Designing a Minibinder Against a VapC Ribonuclease

How does a small protein hold a surface that is greasy in one place and strongly charged in the next? The target here is ribonuclease VapC from Chloroflexales, a member of a family best known as the toxins of bacterial toxin-antitoxin pairs. The site on it offers leucines, alanines, a phenylalanine and an isoleucine, which favor nonpolar partners. Among them stand several arginines, which carry positive charge, and polar threonines and glutamines, which lose hydrogen bonds to water when covered and need something in return. A binder has to answer each of these in the right place.

Everything below, structures and outcomes alike, is computed; nothing has been measured in a laboratory.

Target sequence: MRIYLDTCTLHRPLDDRTQLRIALEADAVLTLLTLCAQGTLTLVVSAVNAFETARNPRPQRALFVQAIMARAAEYIPLTDEIEARAQELERAGVKAIDALHWATAEAAGVDRFCTCDDRFYRKMKAVPGVTLKAVTPLELIQEVVPC

Starting binder sequence: GRKKSKKALKRAKVFQEFLRENPKYFNDSSDEEELLELIRKGIDYFKKNLPGFDDEQEEKFLKEVEDSPDPDYLVVILLDFMLDFLFDYGLDDQ

Structure prediction before any mutation:
């Protein structure tokens, strides 16, 4: 299974865990990274992850995401086709950066788009004609870790 | 069988707990003395709790810390060690 995480999800493990939801998501993302390390999952990252990470004002988070990206199995460059698809999604009401993430994951043919962003998650479930599956980190753990 | 093991999930849990207990070192700039203290805390915690963290792994980690050209790089070394241990040890698990 090939998975794509947006940038805020990749650095979730370093986020402030005083809220229970963030603590659970942070734990889930570290477990997903463990499954990638074992070869159970394949981590796909992108130029969009790199762009956001270069703009991150928190150096520890930026360095953490850079270190994850250095170990990812696949890196997807930004292409004209990805930009064109992202513009279609923007016209459908998706935020520009989220549209780039989604279009990149679509172009890569990943099996799951994994995000902690509730608004983005709900929006992508409502866009018609979309075949790529959006999941939260907790939902993805339930799919890939048998009981 | 499967390459996934309870040890790999236990390692992930140890890193989760360490990050949870030490949030201040990952949010702000810290001076070299604070970052060296974090590293010493990390080593002590990993020796007690992290499956597969042995004297060889500790020595390799400490050598990178000693060879660091810049105190601001110490956080990078710690985070990079955690990811290396998570990714490389999983590949070596037989």
């Amino acid at each position: 299974m090939r998975i794509y995480l947006d940038t805020c999800t990749l650095h979730r493990p370093l986020d402030d865990r005083t809220q229970l939801r963030i603590a659970l998501e942070a734990d889930a993302v570290l477990t997903l990274l463990t499954l990638c390390a074992q070869g159970t999952l394949t981590l796909v990252v992108s130029a969009v992850n790199a762009f956001e990470t270069a703009r991150n004002p928190r150096p520890q988070r930026a360095l953490f995401v850079q270190a994850i990206m250095a170990r990812a199995a696949e890196y997807i460059p930004l292409t004209d086709e990805i930009e064109a698809r992202a513009q279609e999604l923007e016209r459908a009401g998706v935020k520009a950066i989220d549209a780039l993430h989604w279009a990149t994951a679509e172009a890569a043919g990943v099996d799951r788009f994994c995000t902690c962003d509730d608004r983005f998650y709900r929006k992508m479930k409502a866009v018609p004609g979309v075949t790529l599956k959006a999941v939260t980190p907790l939902e993805l753990i339930q799919e890939v870790v048998p009981c | 069988g499967r390459k996934k093991s309870k040890k790999a999930l236990k390692r992930a849990k140890v890193f989760q707990e360490f990050l949870r207990e030490n949030p201040k070192y990952f949010n702000d700039s810290s001076d070299e003395e604070e970052l060296l203290e974090l590293i010493r805390k990390g080593i002590d915690y990993f020796k007690k709790n992290l499956p597969g963290f042995d004297d060889e792994q500790e020595e390799k980690f400490l050598k990178e810390v000693e060879d660091s050209p810049d105190p601001d790089y110490l956080v990078v070394i710690l985070l990079d060690f955690m990811l290396d241990f998570l990714f490389d040890y999983g590949l070596d698990d037989q």

The binder is a 94-residue minibinder that uses two of its helices and a loop. From helix 1, Ala8 and Ala12 lie against the target's Gln38 and Thr34, Gln16 and Arg20 reach the target's Asp27, and Leu19 covers the target's Pro13. The loop after this helix, with Phe26 and Asn27, meets the target's Arg61. From helix 4, Leu79, Leu83, Leu86 and Phe87 cover the greasy area around the target's Leu14, Phe64, Ala67 and Ala37, while Asp80 and Asp84 pair with the target's Arg71.

Each design below mutates the baseline, meaning the best binder so far. The baseline changes only when a design is predicted to beat it.

1. The first design carries two mutations near the end of helix 1, Arg20 to Lys and Tyr25 to Phe. In the baseline, Arg20 forms a salt bridge with the target's Asp27, though it also sits near the like-charged Arg17 of the target. Tyr25 only grazes the target's Gln60. The design is predicted to bind more weakly, so the baseline stands. The new side chains are not placed reliably enough to read their contacts. Lysine keeps the positive charge, so loss of charge cannot be the explanation at position 20, and the two mutations cannot be told apart.

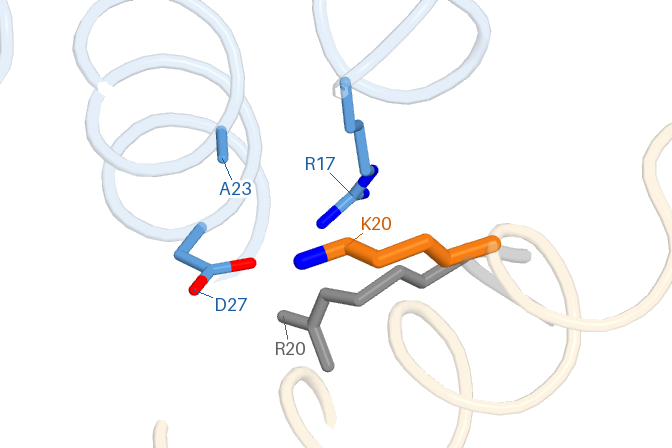
Close-up of Arg20 to Lys, with the old side chain gray, the new one orange and the target's Arg17, Ala23 and Asp27 blue. Throughout, dashed lines are the polar contacts of just the one model drawn; the discussion ignores those that don't recur across predictions.

2. The next design combines Arg20 to Glu, Phe26 to Leu and Leu79 to Val. Arg20 pairs with the target's Asp27, Phe26 gives a backbone hydrogen bond to the target's Arg61 from the loop, and Leu79 on helix 4 nestles against the target's Leu14 and Phe64. This design ranks worse than the baseline, which is kept. Its modelled interface is too uncertain to show what replaces those contacts. One likely factor is that glutamate brings negative charge towards the negative Asp27, but the other two mutations may share the blame.

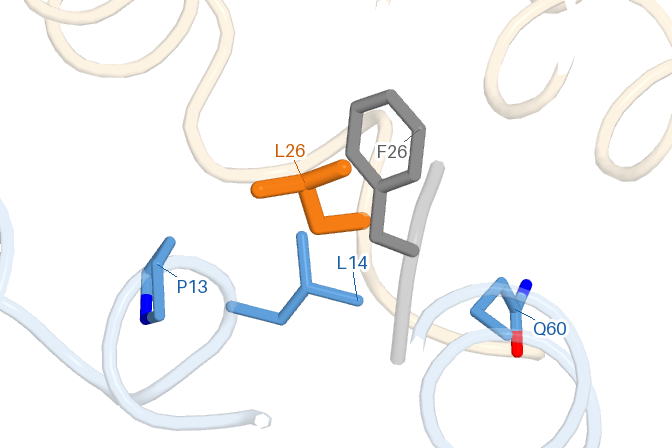
Close-up of Phe26 to Leu, with the target's Pro13, Leu14 and Gln60.

3. Three mutations on helix 1 come next: Ala8 to Gln, Ala12 to Thr and Pro23 to Ser. Ala8 touches the target's Gln38 and Ala12 the target's Thr34, each with a very small side chain, while Pro23 has no lasting contact. The design is predicted to improve binding and becomes the new baseline. Gln8 still lies against Gln38. Thr12 now covers the target's Leu30 as well as Thr34, and also hydrogen-bonds to Thr34. Ser23 remains without a steady contact, and the unmutated Ser5 gains a backbone hydrogen bond to Gln38. Larger, polar side chains probably suit this polar stretch better than alanine, though the three mutations are not separated.

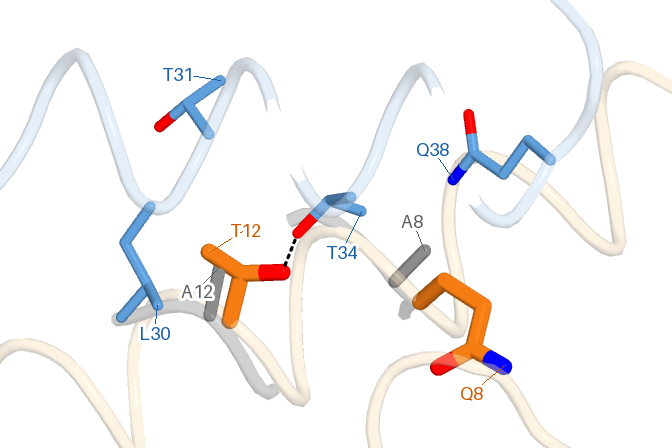
Close-up of Ala12 to Thr and Ala8 to Gln, with the target's Leu30, Thr31, Thr34 and Gln38.

4. This design pairs Gln16 to Thr on helix 1 with Asp80 to Asn on helix 4. Gln16 is busy: its side chain hydrogen-bonds to the backbone of the target's Asp27 and to Thr31, and it rests against Asp27 and Leu30. Asp80 holds the target's Arg71 in a salt bridge. By the score the design is inferior, and the baseline does not move. Thr16 keeps only its contact with Asp27, and Asn80 merely skims Ala67 and Arg71, although the binder's Phe87 picks up the target's Leu33. Threonine is shorter than glutamine and asparagine has no charge, so either loss could contribute.

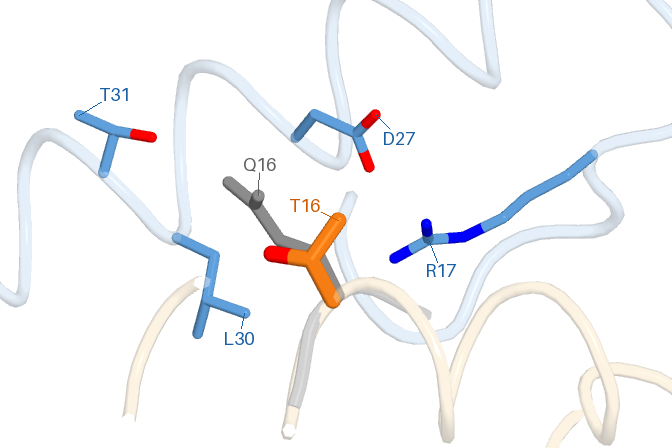
Close-up of Gln16 to Thr, with the target's Arg17, Asp27, Leu30 and Thr31.

5. Two helix 4 mutations follow, Leu83 to Gln and Phe87 to Glu. Leu83 fills the space among the target's Phe64, Ala67, Ile68 and Arg71, and Phe87 covers Ala37 and Arg71. The design is predicted to bind far more weakly, leaving the baseline in place. No trustworthy contacts can be read for the new residues. The probable reason is that both replace nonpolar side chains with polar or charged ones on a largely greasy surface; a possible attraction between Glu87 and Arg71 evidently does not make up for it.

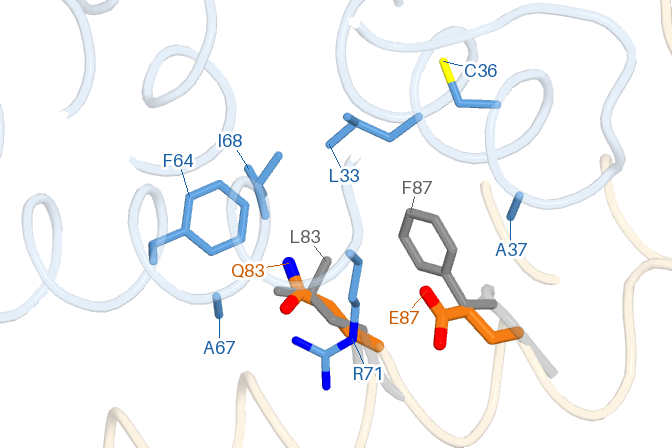
Close-up of Leu83 to Gln and Phe87 to Glu, with the target's Leu33, Cys36, Ala37, Phe64, Ala67, Ile68 and Arg71.

6. Here Ser5 to Tyr, near the start of helix 1, is joined by Phe87 to Gln. Ser5 offers a backbone hydrogen bond to the target's Gln38, and Phe87 again covers Ala37 and Arg71. The design ranks far worse, and the baseline is retained. The model does not settle on a position for either new side chain. Glutamine lacks the nonpolar ring of phenylalanine, which may matter beside Ala37, but the effect of the large tyrosine is not isolated.

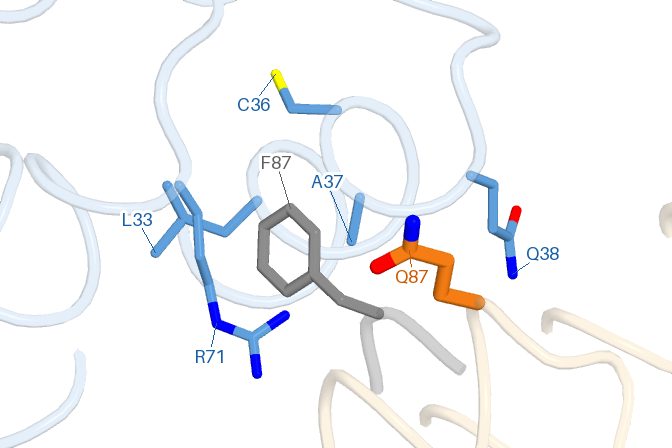
Close-up of Phe87 to Gln, with the target's Leu33, Cys36, Ala37, Gln38 and Arg71.

7. The mutations are Phe26 to Tyr in the loop and Leu86 to Ala on helix 4. Phe26 sits against the target's Leu14, and Leu86 against Leu33 and Thr34. Binding is predicted to be greatly impaired, so this design is dropped. Its contacts cannot be assigned with confidence. Alanine is much smaller than leucine and tyrosine adds a polar hydroxyl, so each could weaken a nonpolar contact.

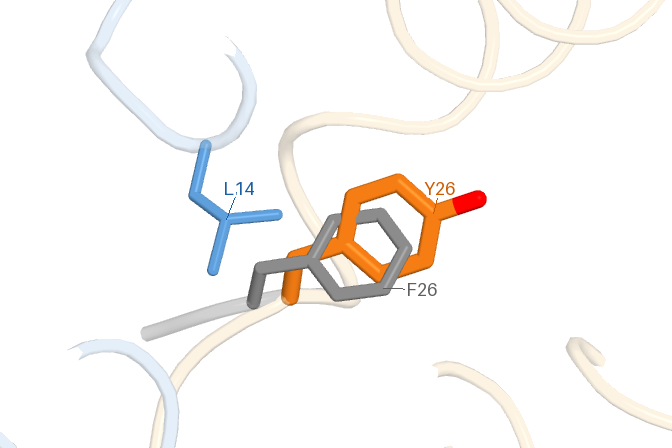
Close-up of Phe26 to Tyr, with the target's Leu14.

8. This design brings together Thr12 to His, Asn27 to Gln and Leu79 to Ile. Thr12 touches Leu30 and Thr34 of the target and hydrogen-bonds to the latter; Asn27 barely meets Arg61; Leu79 lies on Leu14 and Phe64. The prediction is essentially level with the baseline, which stays. His12 keeps its predecessor's contacts and adds Thr31. Gln27 hydrogen-bonds to Arg61 and to the backbone of Leu14 and Asp16, and also touches Asp15. Ile79 covers the same two residues as leucine did, and Ser23 now touches Arg17. Elsewhere, Ser5 loses its bond to Gln38, Gln16 its bond to Thr31, and Arg20 its contact with Arg17. Gains and losses may roughly cancel.

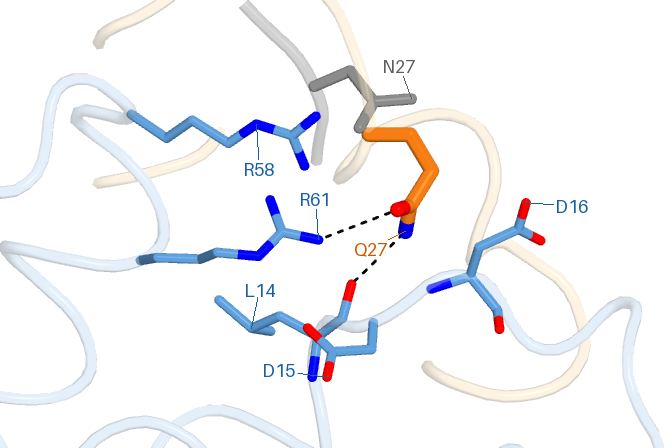
Close-up of Asn27 to Gln, with the target's Leu14, Asp15, Asp16, Arg58 and Arg61.

9. Asp28 to Asn in the loop is combined with Val76 to Leu on helix 4. In this baseline Asp28 only brushes the target's Arg58 and Gln60, and Val76 rests on Leu63. The design scores about the same, and the baseline is unchanged. Asn28 still grazes Gln60, Leu76 still covers Leu63, and Ser5 loses its backbone bond to Gln38. Valine and leucine are both nonpolar, which fits the similar contact with Leu63.

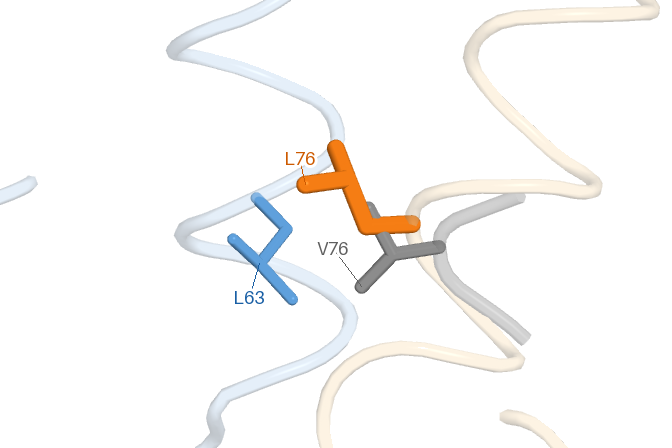
Close-up of Val76 to Leu, with the target's Leu63.

10. Thr12 to Val is tried with Asp80 to Glu. Thr12 combines contact with Leu30 and Thr34 with a hydrogen bond to Thr34, and Asp80 forms its salt bridge with Arg71. The design is predicted to diminish binding, so the baseline holds. Val12 still touches both target residues but cannot make the hydrogen bond, while Glu80 keeps the salt bridge. The lost hydrogen bond is the plainest candidate, though the longer glutamate is not ruled out.

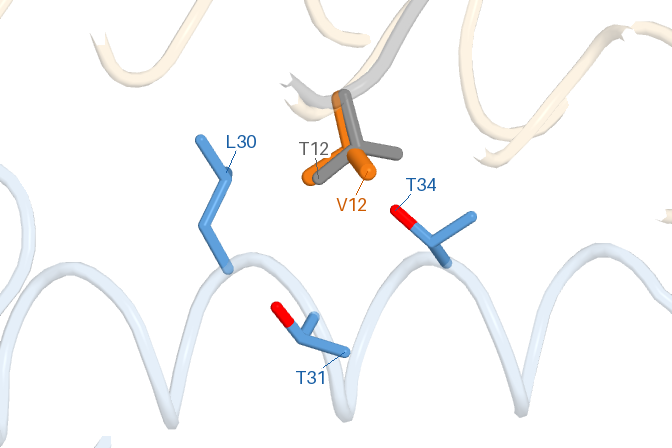
Close-up of Thr12 to Val, with the target's Leu30, Thr31 and Thr34.

11. Arg2 to Ile, Gln16 to His and Phe26 to Tyr come as a set. Arg2 has no steady contact, Gln16 makes its hydrogen bonds to Thr31 and to the backbone of Asp27, and Phe26 covers Leu14. The design is far inferior by the score, and the baseline continues. The new arrangement is not clear enough to describe. Histidine has a different shape and may not replace both of glutamine's hydrogen bonds, but three mutations at once leave the cause open.

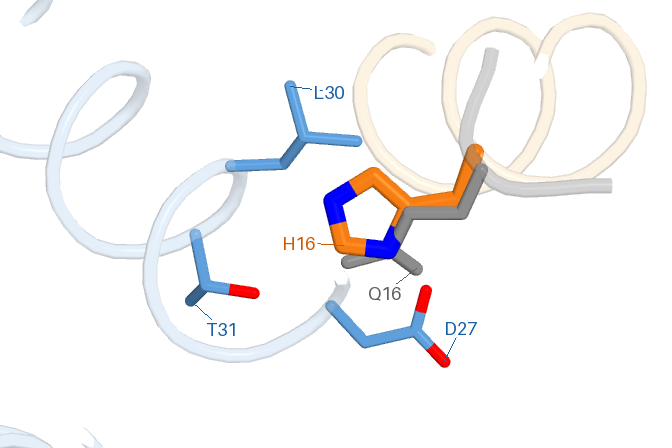
Close-up of Gln16 to His, with the target's Asp27, Leu30 and Thr31.

12. Leu9 to Tyr on helix 1 joins Leu79 to Tyr and Asp80 to Gln on helix 4. Leu9 only skirts Thr34 and Gln38, Leu79 lies on Leu14 and Phe64, and Asp80 pairs with Arg71. Predicted binding is much weaker, and the baseline remains. None of the three new side chains has a dependable position. Neutral glutamine cannot form the salt bridge with Arg71, which may be part of the loss; the share of each tyrosine is unknown.

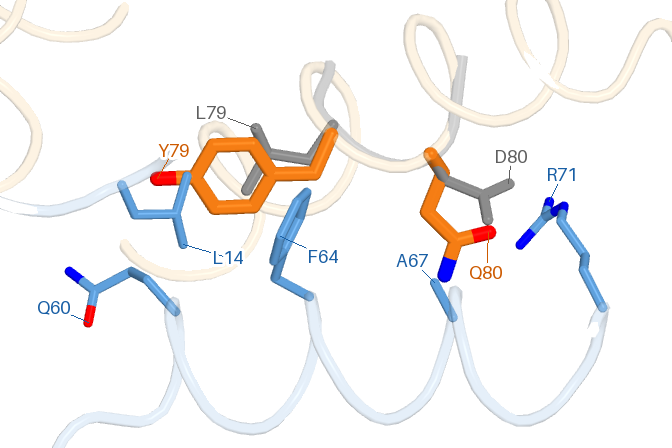
Close-up of Leu79 to Tyr and Asp80 to Gln, with the target's Leu14, Gln60, Phe64, Ala67 and Arg71.

13. The mutations are Leu9 to Gln, Gln16 to Gly and Phe87 to Tyr. Leu9 has its slight contact with Thr34 and Gln38, Gln16 its hydrogen bonds around Asp27 and Thr31, and Phe87 its place over Ala37 and Arg71. This design ranks far below the baseline, which is kept. The predicted contacts are again unreadable. Glycine has no side chain with which to replace glutamine's bonds, a likely contributor among the three.

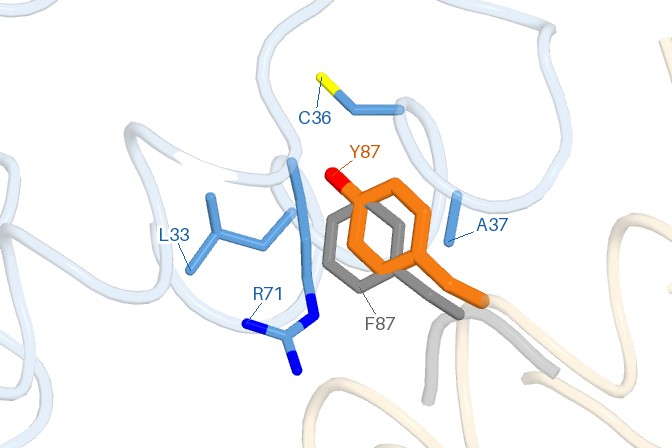
Close-up of Phe87 to Tyr, with the target's Leu33, Cys36, Ala37 and Arg71.

14. A single mutation, Leu19 to Gln, tests the helix 1 residue that covers the target's Pro13. The design is predicted to bind far more weakly, and the baseline stays. The model gives no reliable place for Gln19. Because nothing else changes, the loss belongs to this mutation, and the likely reason is a polar side chain set against a nonpolar proline.

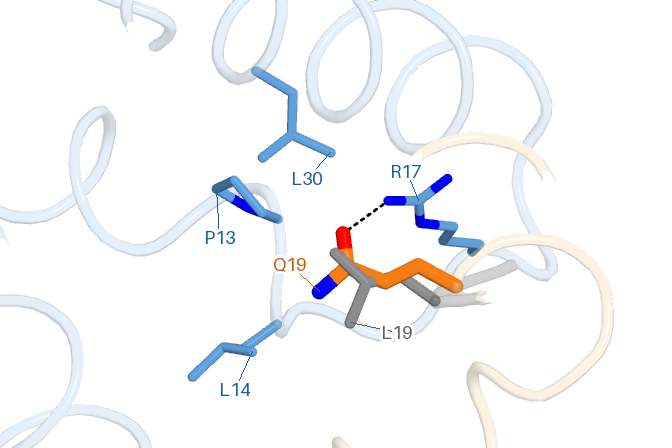
Close-up of Leu19 to Gln, with the target's Pro13, Leu14, Arg17 and Leu30.

15. Two helix 4 mutations are made together, Leu79 to Phe and Leu86 to Ile. Leu79 touches Leu14 and Phe64, and Leu86 touches Leu33 and Thr34. The design is predicted to bind more tightly and becomes the baseline. Phe79 reaches Leu63 as well as Leu14 and Phe64, whereas Ile86 keeps only Thr34. Asp80 adds a backbone hydrogen bond to Arg71, and Leu83 lets go of Phe64. The larger aromatic ring at position 79 probably helps by covering more nonpolar surface, but the pair is not separated.

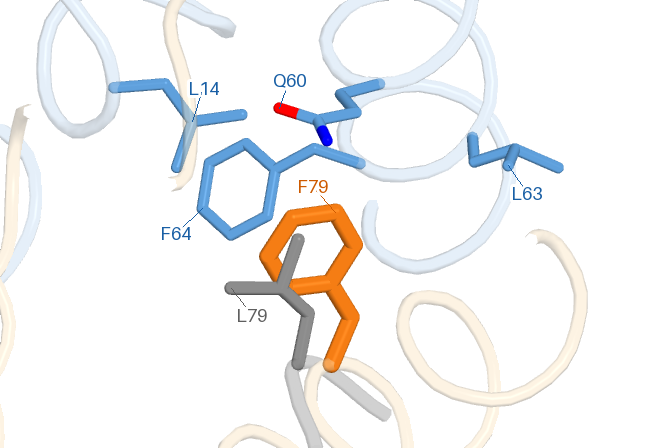
Close-up of Leu79 to Phe, with the target's Leu14, Gln60, Leu63 and Phe64.

16. This design has Ser5 to Gly, Phe26 to Leu and Asp72 to Leu, the last at helix 4. Ser5 makes its backbone hydrogen bond to Gln38, Phe26 covers Leu14 and makes a backbone bond to Arg61, and Asp72 just reaches Leu63. The design is predicted to impair binding, so the baseline is kept. Gly5 and Leu26 retain only faint contacts, with Gln38 and with Leu14 and Gln60 respectively, while Leu72 gains Pro59. Leucine lacks phenylalanine's aromatic ring, which may explain the thinner contact with Leu14.

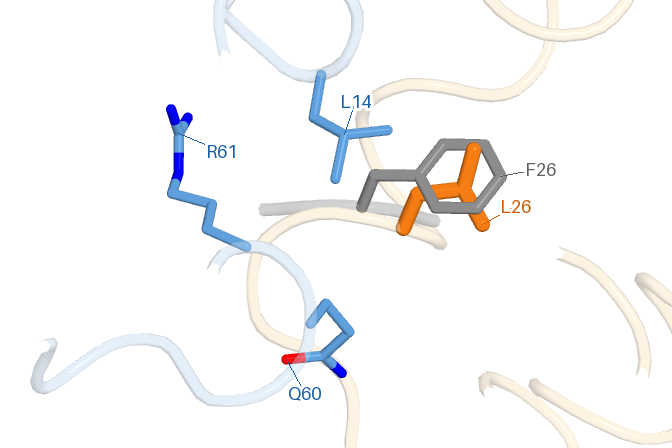
Close-up of Phe26 to Leu, with the target's Leu14, Gln60 and Arg61.

17. Ser5 to Lys stands alone. Ser5 meets Gln38 through a backbone hydrogen bond, with little from its small side chain. The design is predicted to boost binding and is the new baseline. Lys5 keeps the backbone bond and now also lies along Gln38; Phe87 gains Leu33, while Tyr89 loses Arg71. The longer side chain probably gives Gln38 more to touch, and here the gain can be credited to one mutation.

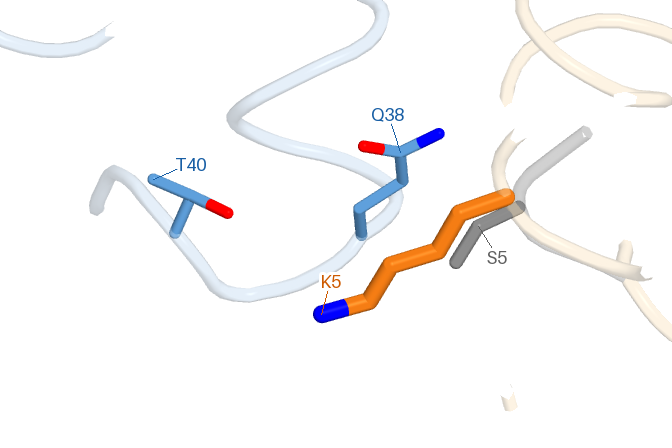
Close-up of Ser5 to Lys, with the target's Gln38 and Thr40.

18. Asp28 to Gln is combined with Asp55 to Pro and Gln57 to Lys, both on helix 3. In the current baseline Asp28 is well engaged: it forms salt bridges with Arg58 and Arg61, hydrogen-bonds with Gln60, and touches Pro59. Positions 55 and 57 do not contact the target. The design ranks far worse, and the baseline survives. Gln28 has no lasting contact, and the helix 3 residues still have none. Tyr25 and Asn27 lose backbone bonds to Gln60, and Val75 loses Leu63, though Asn27 finds new partners in Leu14, Asp15 and Asp16. Neutral glutamine cannot form the salt bridges, a likely part of the loss, but proline may also disturb helix 3.

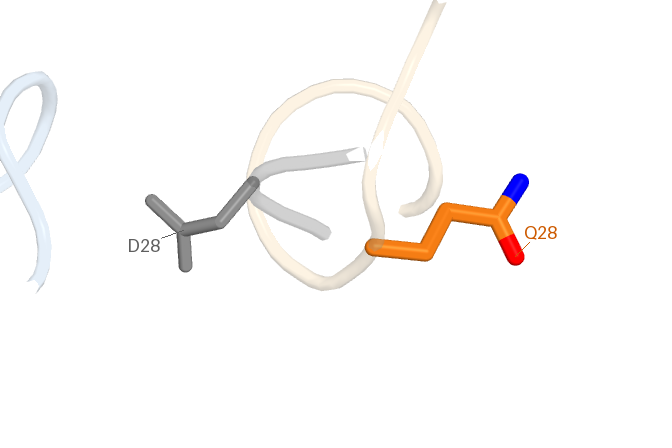
Close-up of Asp28 to Gln, with the old binder laid onto the new pose and no target residue near enough to be drawn.

The overall best is therefore the design with Ser5 to Lys, and it is predicted to bind far more tightly than the start. It carries Lys5, Gln8, Thr12, Ser23, Phe79 and Ile86.

Final binder sequence: GRKKKKKQLKRTKVFQEFLRENSKYFNDSSDEEELLELIRKGIDYFKKNLPGFDDEQEEKFLKEVEDSPDPDYLVVILFDFMLDFIFDYGLDDQ

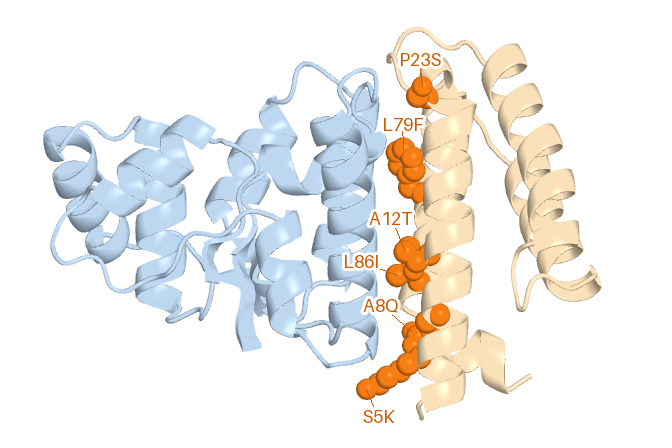
The whole final complex, with the target pale blue, the binder pale orange and the side chains that differ from the start as orange spheres.

What does this target want from a binder? The predictions favor a helix 1 that is polar where the target is polar. Lysine at position 5 is the best-supported choice there. Gln8 and Thr12 arrive in a favorable group; at 12, histidine does about as well in company, while valine appears in a weaker design. Gln16 is worth keeping, since threonine, histidine and glycine all occur in losing combinations. So is Arg20, facing Asp27. Leu19 should stay nonpolar, as its solo test shows.

In the loop, the predictions favor Phe26 over leucine or tyrosine, and an acid at position 28 when it can reach Arg58 and Arg61, although asparagine costs nothing noticeable while that contact is slight.

On helix 4, the greasy surface calls for nonpolar side chains at 76, 79, 83, 86 and 87. Phenylalanine looks best at 79, and at 87 no tested replacement, even tyrosine, is in a design that keeps pace. Asp80 suits Arg71; its neutral replacements lose the salt bridge or any clear contact, and glutamate keeps it without a net gain. What to avoid is polar groups over the greasy patch, lost charge opposite the arginines, and shortened side chains where glutamine already bonds. Most of these lessons come from combined mutations, so they are guides to test one at a time.